Student: This site on a bacterial DUF433 domain-containing protein mixes acidic side chains, aromatic and aliphatic patches, and exposed loop backbone. How can a 78-residue minibinder suit them all?

The target sequence is: MASTALNLPSQLKQEAEEWANRQGISLDQFIVWAVAEKVGGLKQAIDDPRFPHVTYRRGAAGWPEPVLRGTGIRVQTIVVAHQIWRMDPSEIAADYDLTAEQVTNALAFYEAHRGEIEASLADEQTSEPVNHAI

The starting binder is: MSRRRRRREIRRIAARIVRREPRRDVREAIREAVREFRGFSEEEVREELREALMGFDPNDREELFEEFLEEWEEEVSQ

Predicted structure:
């Protein structure tokens, strides 16, 4: 695959580099973030009627992510609890103050939308939010 | 065992922040939770928060990080 060359005007490149440095990220990371924000703004996220407890809300990266309606808790948070922390659905419901139906709905959404959720989880493992005090 | 309980409490507080529960109630929960960290260094507290909050939205994680560390510093300075 041929690499894609970005032909940025000198002034724009310099300004983007300065903004990236202020945020503590590389120019490449800044560009990825800006493209993701633009793509996310253009992406239409339509609720899947099979999963009435799940809707879309814009996250920190600026594009829509599936969340449990009325709570703001992301489906991937439930997936991490189930897969990484090895919590069963009743433990998740108790810990996050959710109903069993909400948790089951999120896990079923994951099974139907695995690509979307797994891509989001992978992106967060390779990209750390710059606004966290780590 | 104590680690599991501490991380469970952190995650429960994070969920309350995500749901936008009253700030007074969230702050009280944080004040209770930080007592379990009296003997920790700041880096150890940050590590427990980082581990417990895996999967939460970065903005909600940052909000809890800031409030938790503030209350923890108050607790250990007494």
């Amino acid at each position: 695959m041929a690499s894609t060359a970005l032909n940025l005007p000198s002034q724009l490149k310099q300004e983007a580099e300065e903004w990236a440095n202020r945020q503590g990220i590389s120019l490449d990371q800044f560009i990825v973030w800006a493209v993701a924000e633009k793509v996310g703004g253009l992406k239409q996220a339509i609720d899947d009627p099979r999963f009435p407890h799940v809707t879309y809300r814009r996250g920190a990266a600026g594009w829509p992510e599936p969340v449990l309606r009325g709570t703001g808790i992301r489906v991937q948070t439930i997936v991490v609890a189930h897969q990484i922390w090895r919590m069963d659905p009743s433990e998740i419901a108790a810990d996050y103050d959710l109903t069993a139906e909400q948790v089951t709905n999120a896990l079923a959404f994951y099974e139907a939308h695995r690509g979307e959720i797994e891509a989001s989880l992978a992106d967060e493992q390779t990209s750390e939010p710059v606004n966290h005090a780590i | 065992m104590s680690r599991r309980r501490r991380r469970r409490e952190i995650r429960r507080i994070a969920a309350r922040i995500v749901r936008r529960e009253p700030r007074r109630d969230v702050r009280e929960a944080i004040r209770e939770a930080v007592r379990e960290f009296r003997g920790f260094s700041e880096e150890e507290v940050r590590e427990e928060l980082r581990e417990a909050l895996m999967g939460f939205d970065p903005n909600d994680r940052e909000e809890l990080f800031e409030e938790f560390l503030e209350e923890w510093e108050e607790e250990v300075s007494q």

Tutor: It starts by offering an arginine-rich helix 1 to the surface around target D95 and Y96, and the loop before helix 4 to target R74, T77 and V80. All structures and binding effects here are computed, not measured, and may be mistaken.

Student: What's the verdict on the binder substitutions F56K, D57S and F65Y?

Tutor: Strongly unfavourable, with much weaker predicted binding. Originally, loop residue F56 rests against target T77 and Y96, and D57 hydrogen-bonds to the backbone of target A60, while F65 in helix 4 has no stable contact. The candidate cannot be placed reliably. Putting a charge in the ring's place may be costly, but the substitutions cannot be separated.

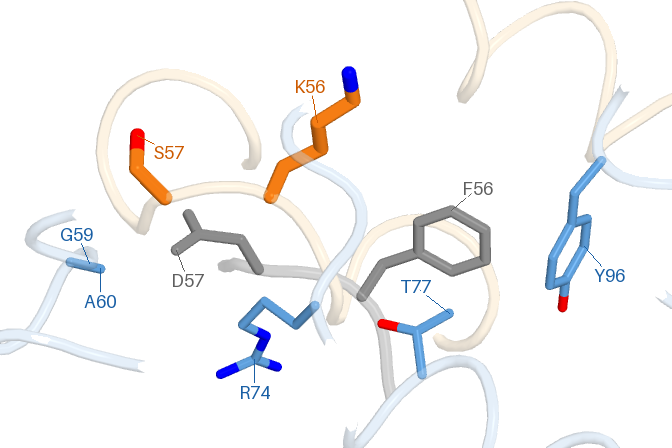
F56K and D57S overlaid on the earlier pose near target A60, R74, T77 and Y96, with old side chains gray, new ones orange and target residues blue. Throughout, dashed lines are the polar contacts of just the one model drawn; only those that persist from model to model count as bonds in the text.

Student: Does V18A with D25S raise, lower or preserve binding?

Tutor: It raises predicted binding, and this becomes the working design. In helix 1, V18 touches target G72 and I73, whereas alanine touches only G72. Neighbouring binder R19 gains hydrogen bonds to the backbone of target T71 and D97, and binder R12 to that of target A94. Perhaps the smaller side chain lets the helix settle, though D25S, off the interface in helix 2, may contribute.

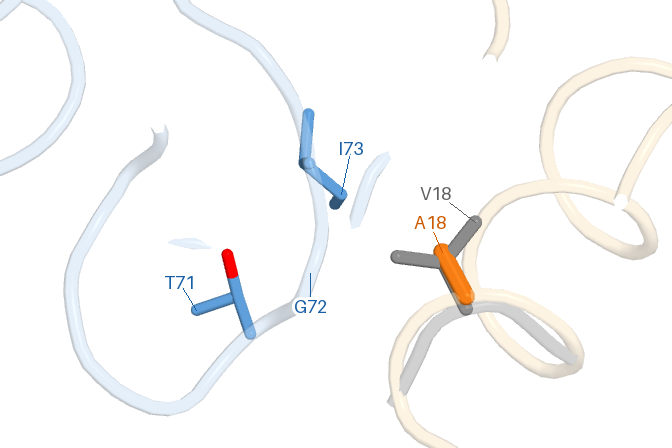
V18A beside target T71, G72 and I73.

Student: How would you characterise G55L with D60E?

Tutor: Severely impaired binding is predicted. The backbone of loop residue G55 hydrogen-bonds to target R74 and T77, while D60 in helix 4 has no regular partner. No dependable complex emerges for the candidate, possibly because this close approach needs glycine's small size and conformational freedom.

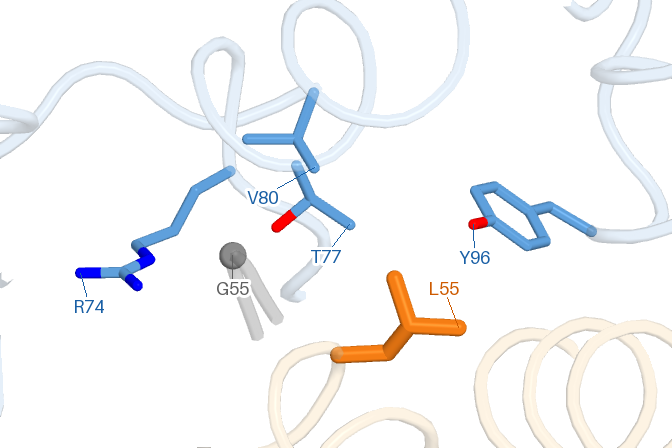
G55L overlaid on the earlier pose, with target R74, T77, V80 and Y96.

Student: What is the net effect of R11W and P58S?

Tutor: A large loss in modelled binding. R11 in helix 1 lies against target W85 and Y96, and P58, opening helix 4, against target A60. The candidate's placement is uncertain. A rigid indole may not fit where flexible arginine does, or losing proline may loosen the turn.

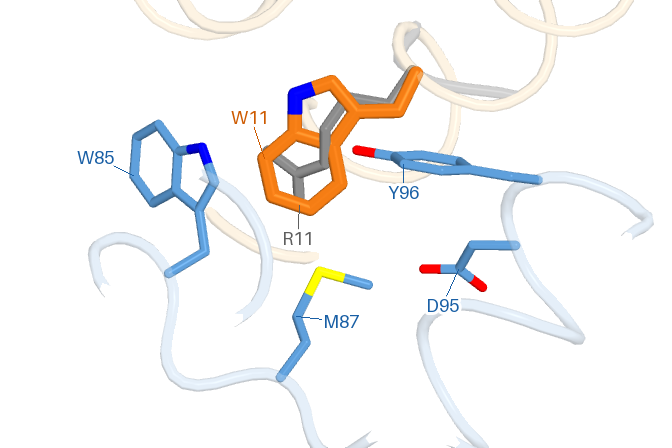
R11W overlaid on the earlier pose, among target W85, M87, D95 and Y96.

Student: What's the verdict on I30R with F68I?

Tutor: Very unfavourable, with far weaker binding expected and no trustworthy bound arrangement. Neither I30 in helix 2 nor F68 in helix 4 consistently touches the target, so contacts don't explain this. The binder's own hydrophobic packing may be disturbed.

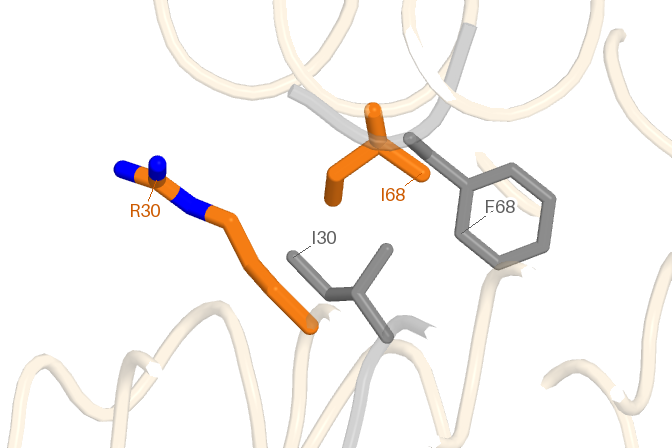
I30R and F68I overlaid on the earlier pose, with no target residue close enough to draw.

Student: Do E9L, E62R and E67A raise, lower or preserve binding?

Tutor: They raise it, by prediction, and all join the working design. Positions 9 in helix 1 and 67 in helix 4 stay off the interface, while position 62 goes from no stable contact to grazing target V130 and A133. That explains little, although shedding negative charge might suit an acidic site.

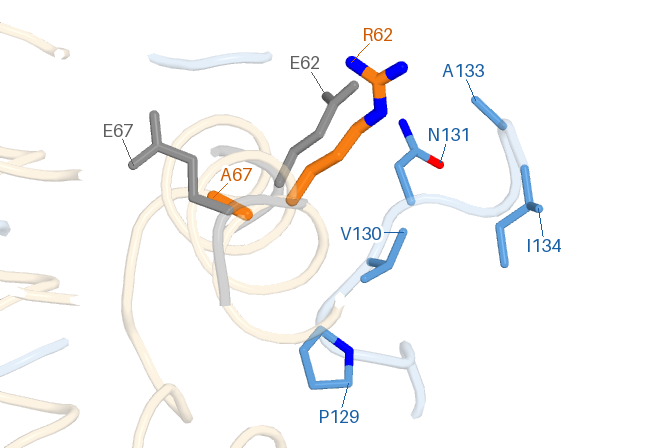
E62R and E67A, with target V130, N131 and A133.

Student: Characterise the outcome of M54F with P58H.

Tutor: Computed binding is greatly impaired. Loop residue M54 touches target V80, and phenylalanine reaches target I84 as well. However, P58 sits against target A60 and E124, whereas histidine only brushes A60. Losing the proline may outweigh the added contact, or the phenyl ring may itself fit poorly.

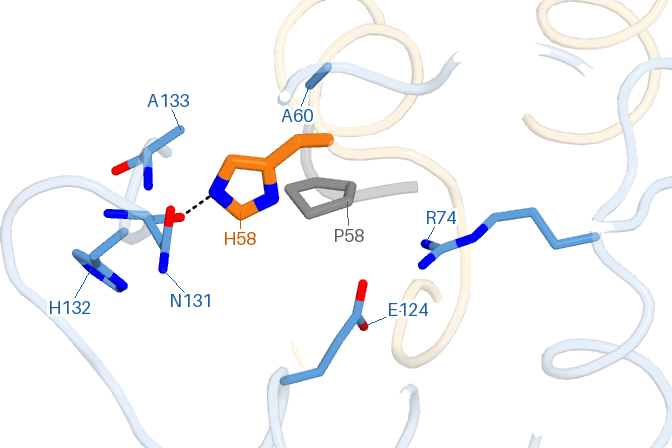
P58H near target A60, R74 and E124.

Student: What is the net effect of E51W and R61M?

Tutor: A net loss in predicted binding. E51 in helix 3 lies against target W85 and hydrogen-bonds to it through its own backbone; tryptophan keeps only the packing. In helix 4, R61 lightly touches target E124 and E128, which methionine does not. Either the lost bond or the lost positive charge could matter.

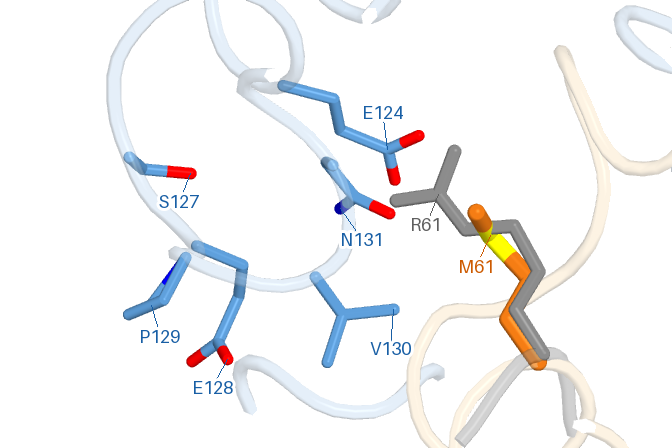
R61M near target E124 and E128.

Student: And the verdict on R7Y, R8M and R50G?

Tutor: Strongly unfavourable for modelled binding. In helix 1, Y7 meets target W85 more fully than arginine does, but R8M trades a salt bridge with target D95 for contact with target M87. The binder shifts, its R11 losing a bridge to D95 as its R12 gains one. Disturbed charge pairing is a plausible cause, though glycine at noncontacting position 50 could also destabilise helix 3.

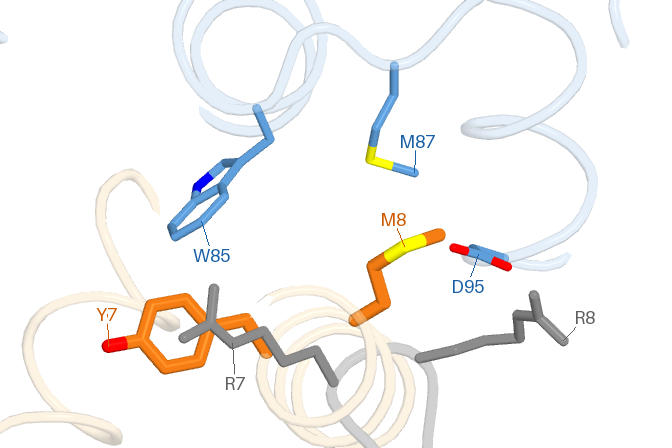
R8M and R7Y with target W85, M87 and D95.

Student: Does R12W with A15T raise, lower or preserve binding?

Tutor: It lowers expected binding. In helix 1, R12 hydrogen-bonds to the backbone of target A94 and leans on target D95, while tryptophan merely skims target D95 and D97. T15 keeps alanine's contact with target Y96 and adds target I73. The missing bond or crowding at position 15 may be responsible.

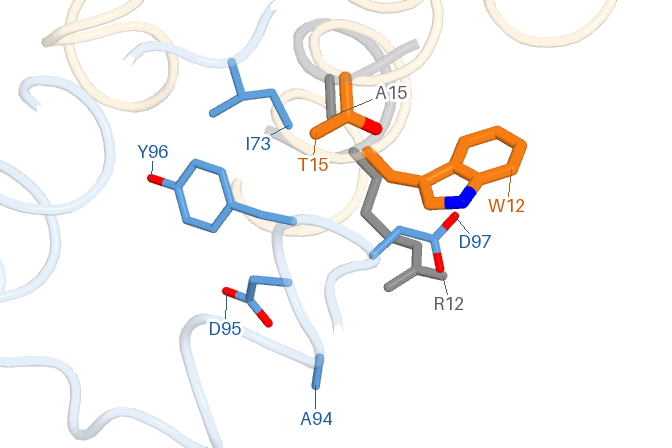
A15T and R12W with target I73, A94, D95, Y96 and D97.

Student: How would you characterise R8A, F56H and R62V?

Tutor: Predicted binding is badly impaired. A8 loses the salt bridge to target D95, and V62 loses arginine's faint contacts. H56 retains phenylalanine's contacts and adds a hydrogen bond to target Y96, yet binder R19 and D57 lose their bonds to the backbone of target D97 and A60, respectively. The new bond apparently cannot repay these losses.

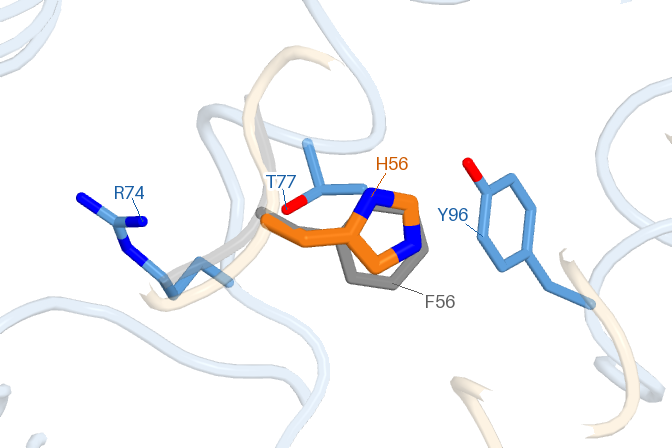
F56H among target R74, T77 and Y96.

Student: What is the net effect of L53E and D57Y?

Tutor: A large predicted loss. Tyrosine lies against target G59, V67 and R74 and removes a negative charge near target E65. But D57's hydrogen bond to the backbone of target A60 disappears, as does binder P58's contact there. That bond may be worth more than bulk, although L53E, without target contact, could unsettle helix 3.

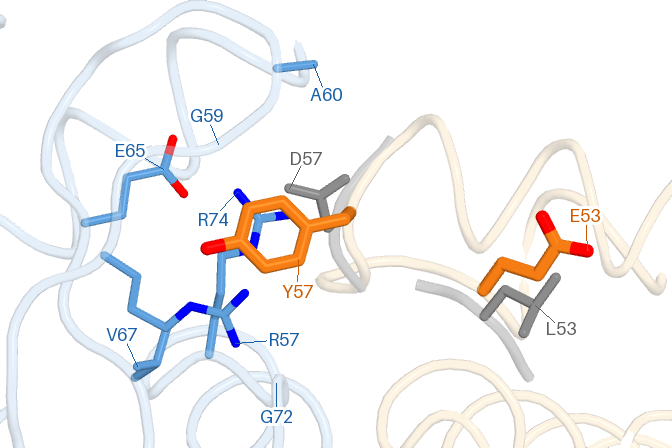
D57Y and L53E with target G59, A60, E65, V67 and R74.

Student: What's the verdict on D57V, P58I and N59Y?

Tutor: Very unfavourable, with much weaker computed binding. All the original residues meet target A60: D57 by a hydrogen bond, P58 by packing and N59 only faintly. The candidate has no reliable docking position, so I can only infer that the entry to helix 4 loses a useful shape or bond.

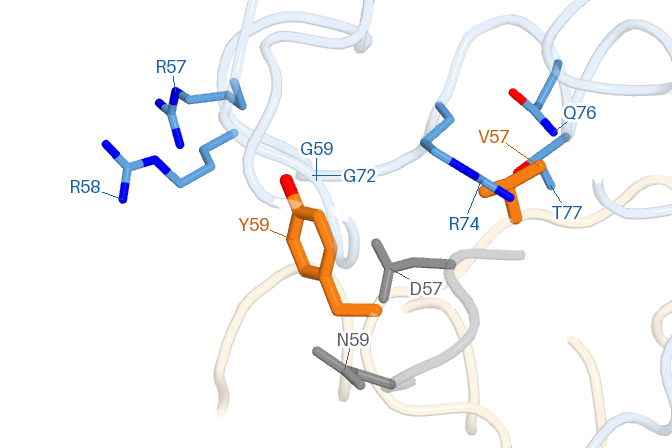
D57V and N59Y overlaid on the earlier pose, near target G59, R74 and Q76.

Student: Does I13V with A52V raise, lower or preserve binding?

Tutor: It raises modelled binding, and both enter the working design. Position 13 in helix 1 remains off the interface. V52 in helix 3 just reaches target W85, where alanine has no lasting contact, while binder R12 loses its bond to target A94. These contacts don't account for the gain.

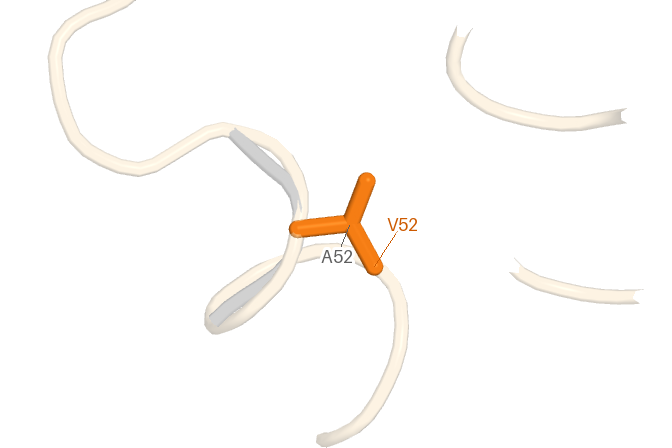
A52V, with no target residue close enough to draw.

Student: Characterise the outcome of E36S, M54D and N59E.

Tutor: Impaired binding is predicted. M54 now covers target V80 and I84; aspartate keeps only V80 and brings a negative charge near target E128. E59 meets target A60 more fully than asparagine does, and position 36 in helix 2 stays out of contact. A short carboxylate probably suits this greasy, acid-flanked patch poorly, though its effect isn't isolated.

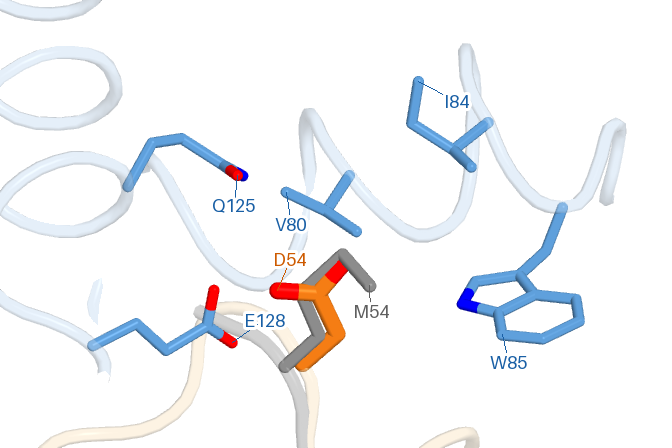
M54D near target V80, I84 and E128.

Student: What is the net effect of R19V and R61K?

Tutor: A large loss in expected binding. At the end of helix 1, V19 keeps the backbone-to-backbone bond with target T71 but loses arginine's hydrogen bonds to the backbone of target Y96 and D97. K61, though still positive, loses the salt bridge R61 now makes with target E128. Arginine's reach and branched hydrogen-bonding tip may matter at either position.

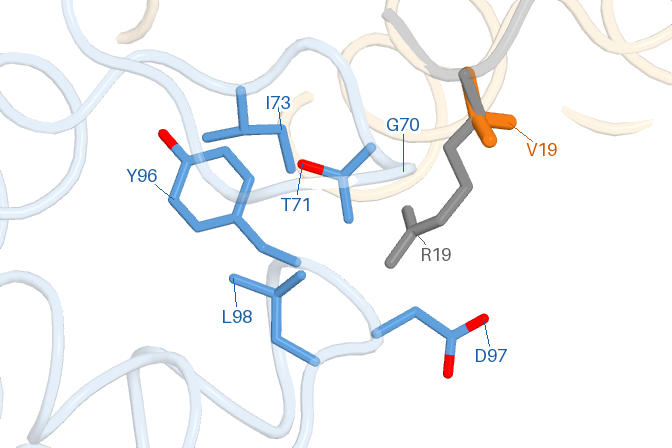
R19V with target T71, Y96 and D97.

Student: Which design comes out best overall?

Tutor: The one carrying E9L, I13V, V18A, D25S, A52V, E62R and E67A. It is predicted to bind far better than the start, with a confidently modelled interface.

Its sequence is: MSRRRRRRLIRRVAARIARREPRRSVREAIREAVREFRGFSEEEVREELREVLMGFDPNDRRELFEAFLEEWEEEVSQ

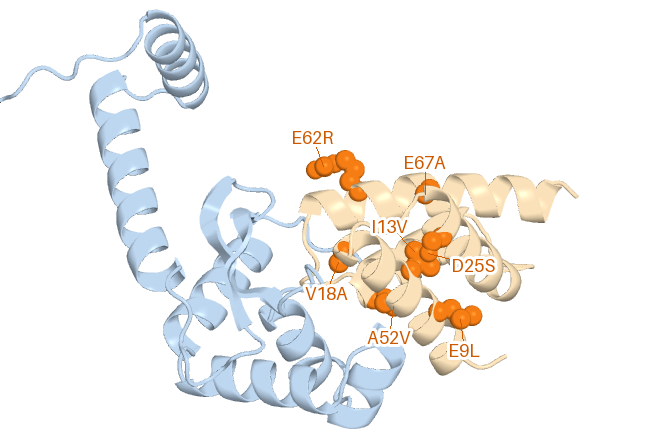
The whole final complex, with the target pale blue, the binder pale orange and side chains that differ from the start as orange spheres.

Student: So what does this target want from a binder?

Tutor: The predictions favour arginines facing its acidic surface: binder R8 and R11 at target D95, R19 at the backbone of target Y96 and D97, and R61 at target E128. They favour small alanines at binder positions 15 and 18, against target Y96 and G72.

Around the binder's loop, they favour flexible, nonpolar M54 on target V80 and I84, the backbone of G55 bonded to target R74 and T77, and the phenyl ring of F56 on target T77. Short, polar D57 and rigid P58 then meet target A60.

They disfavour adding bulk or charge to that loop, replacing the bonding arginines, and putting charges in place of hydrophobic residues that may support the fold. Since every candidate combines substitutions, these individual preferences are inferences. The predicted gains come with a trimmed side chain and peripheral changes that leave the loop and those arginines in place.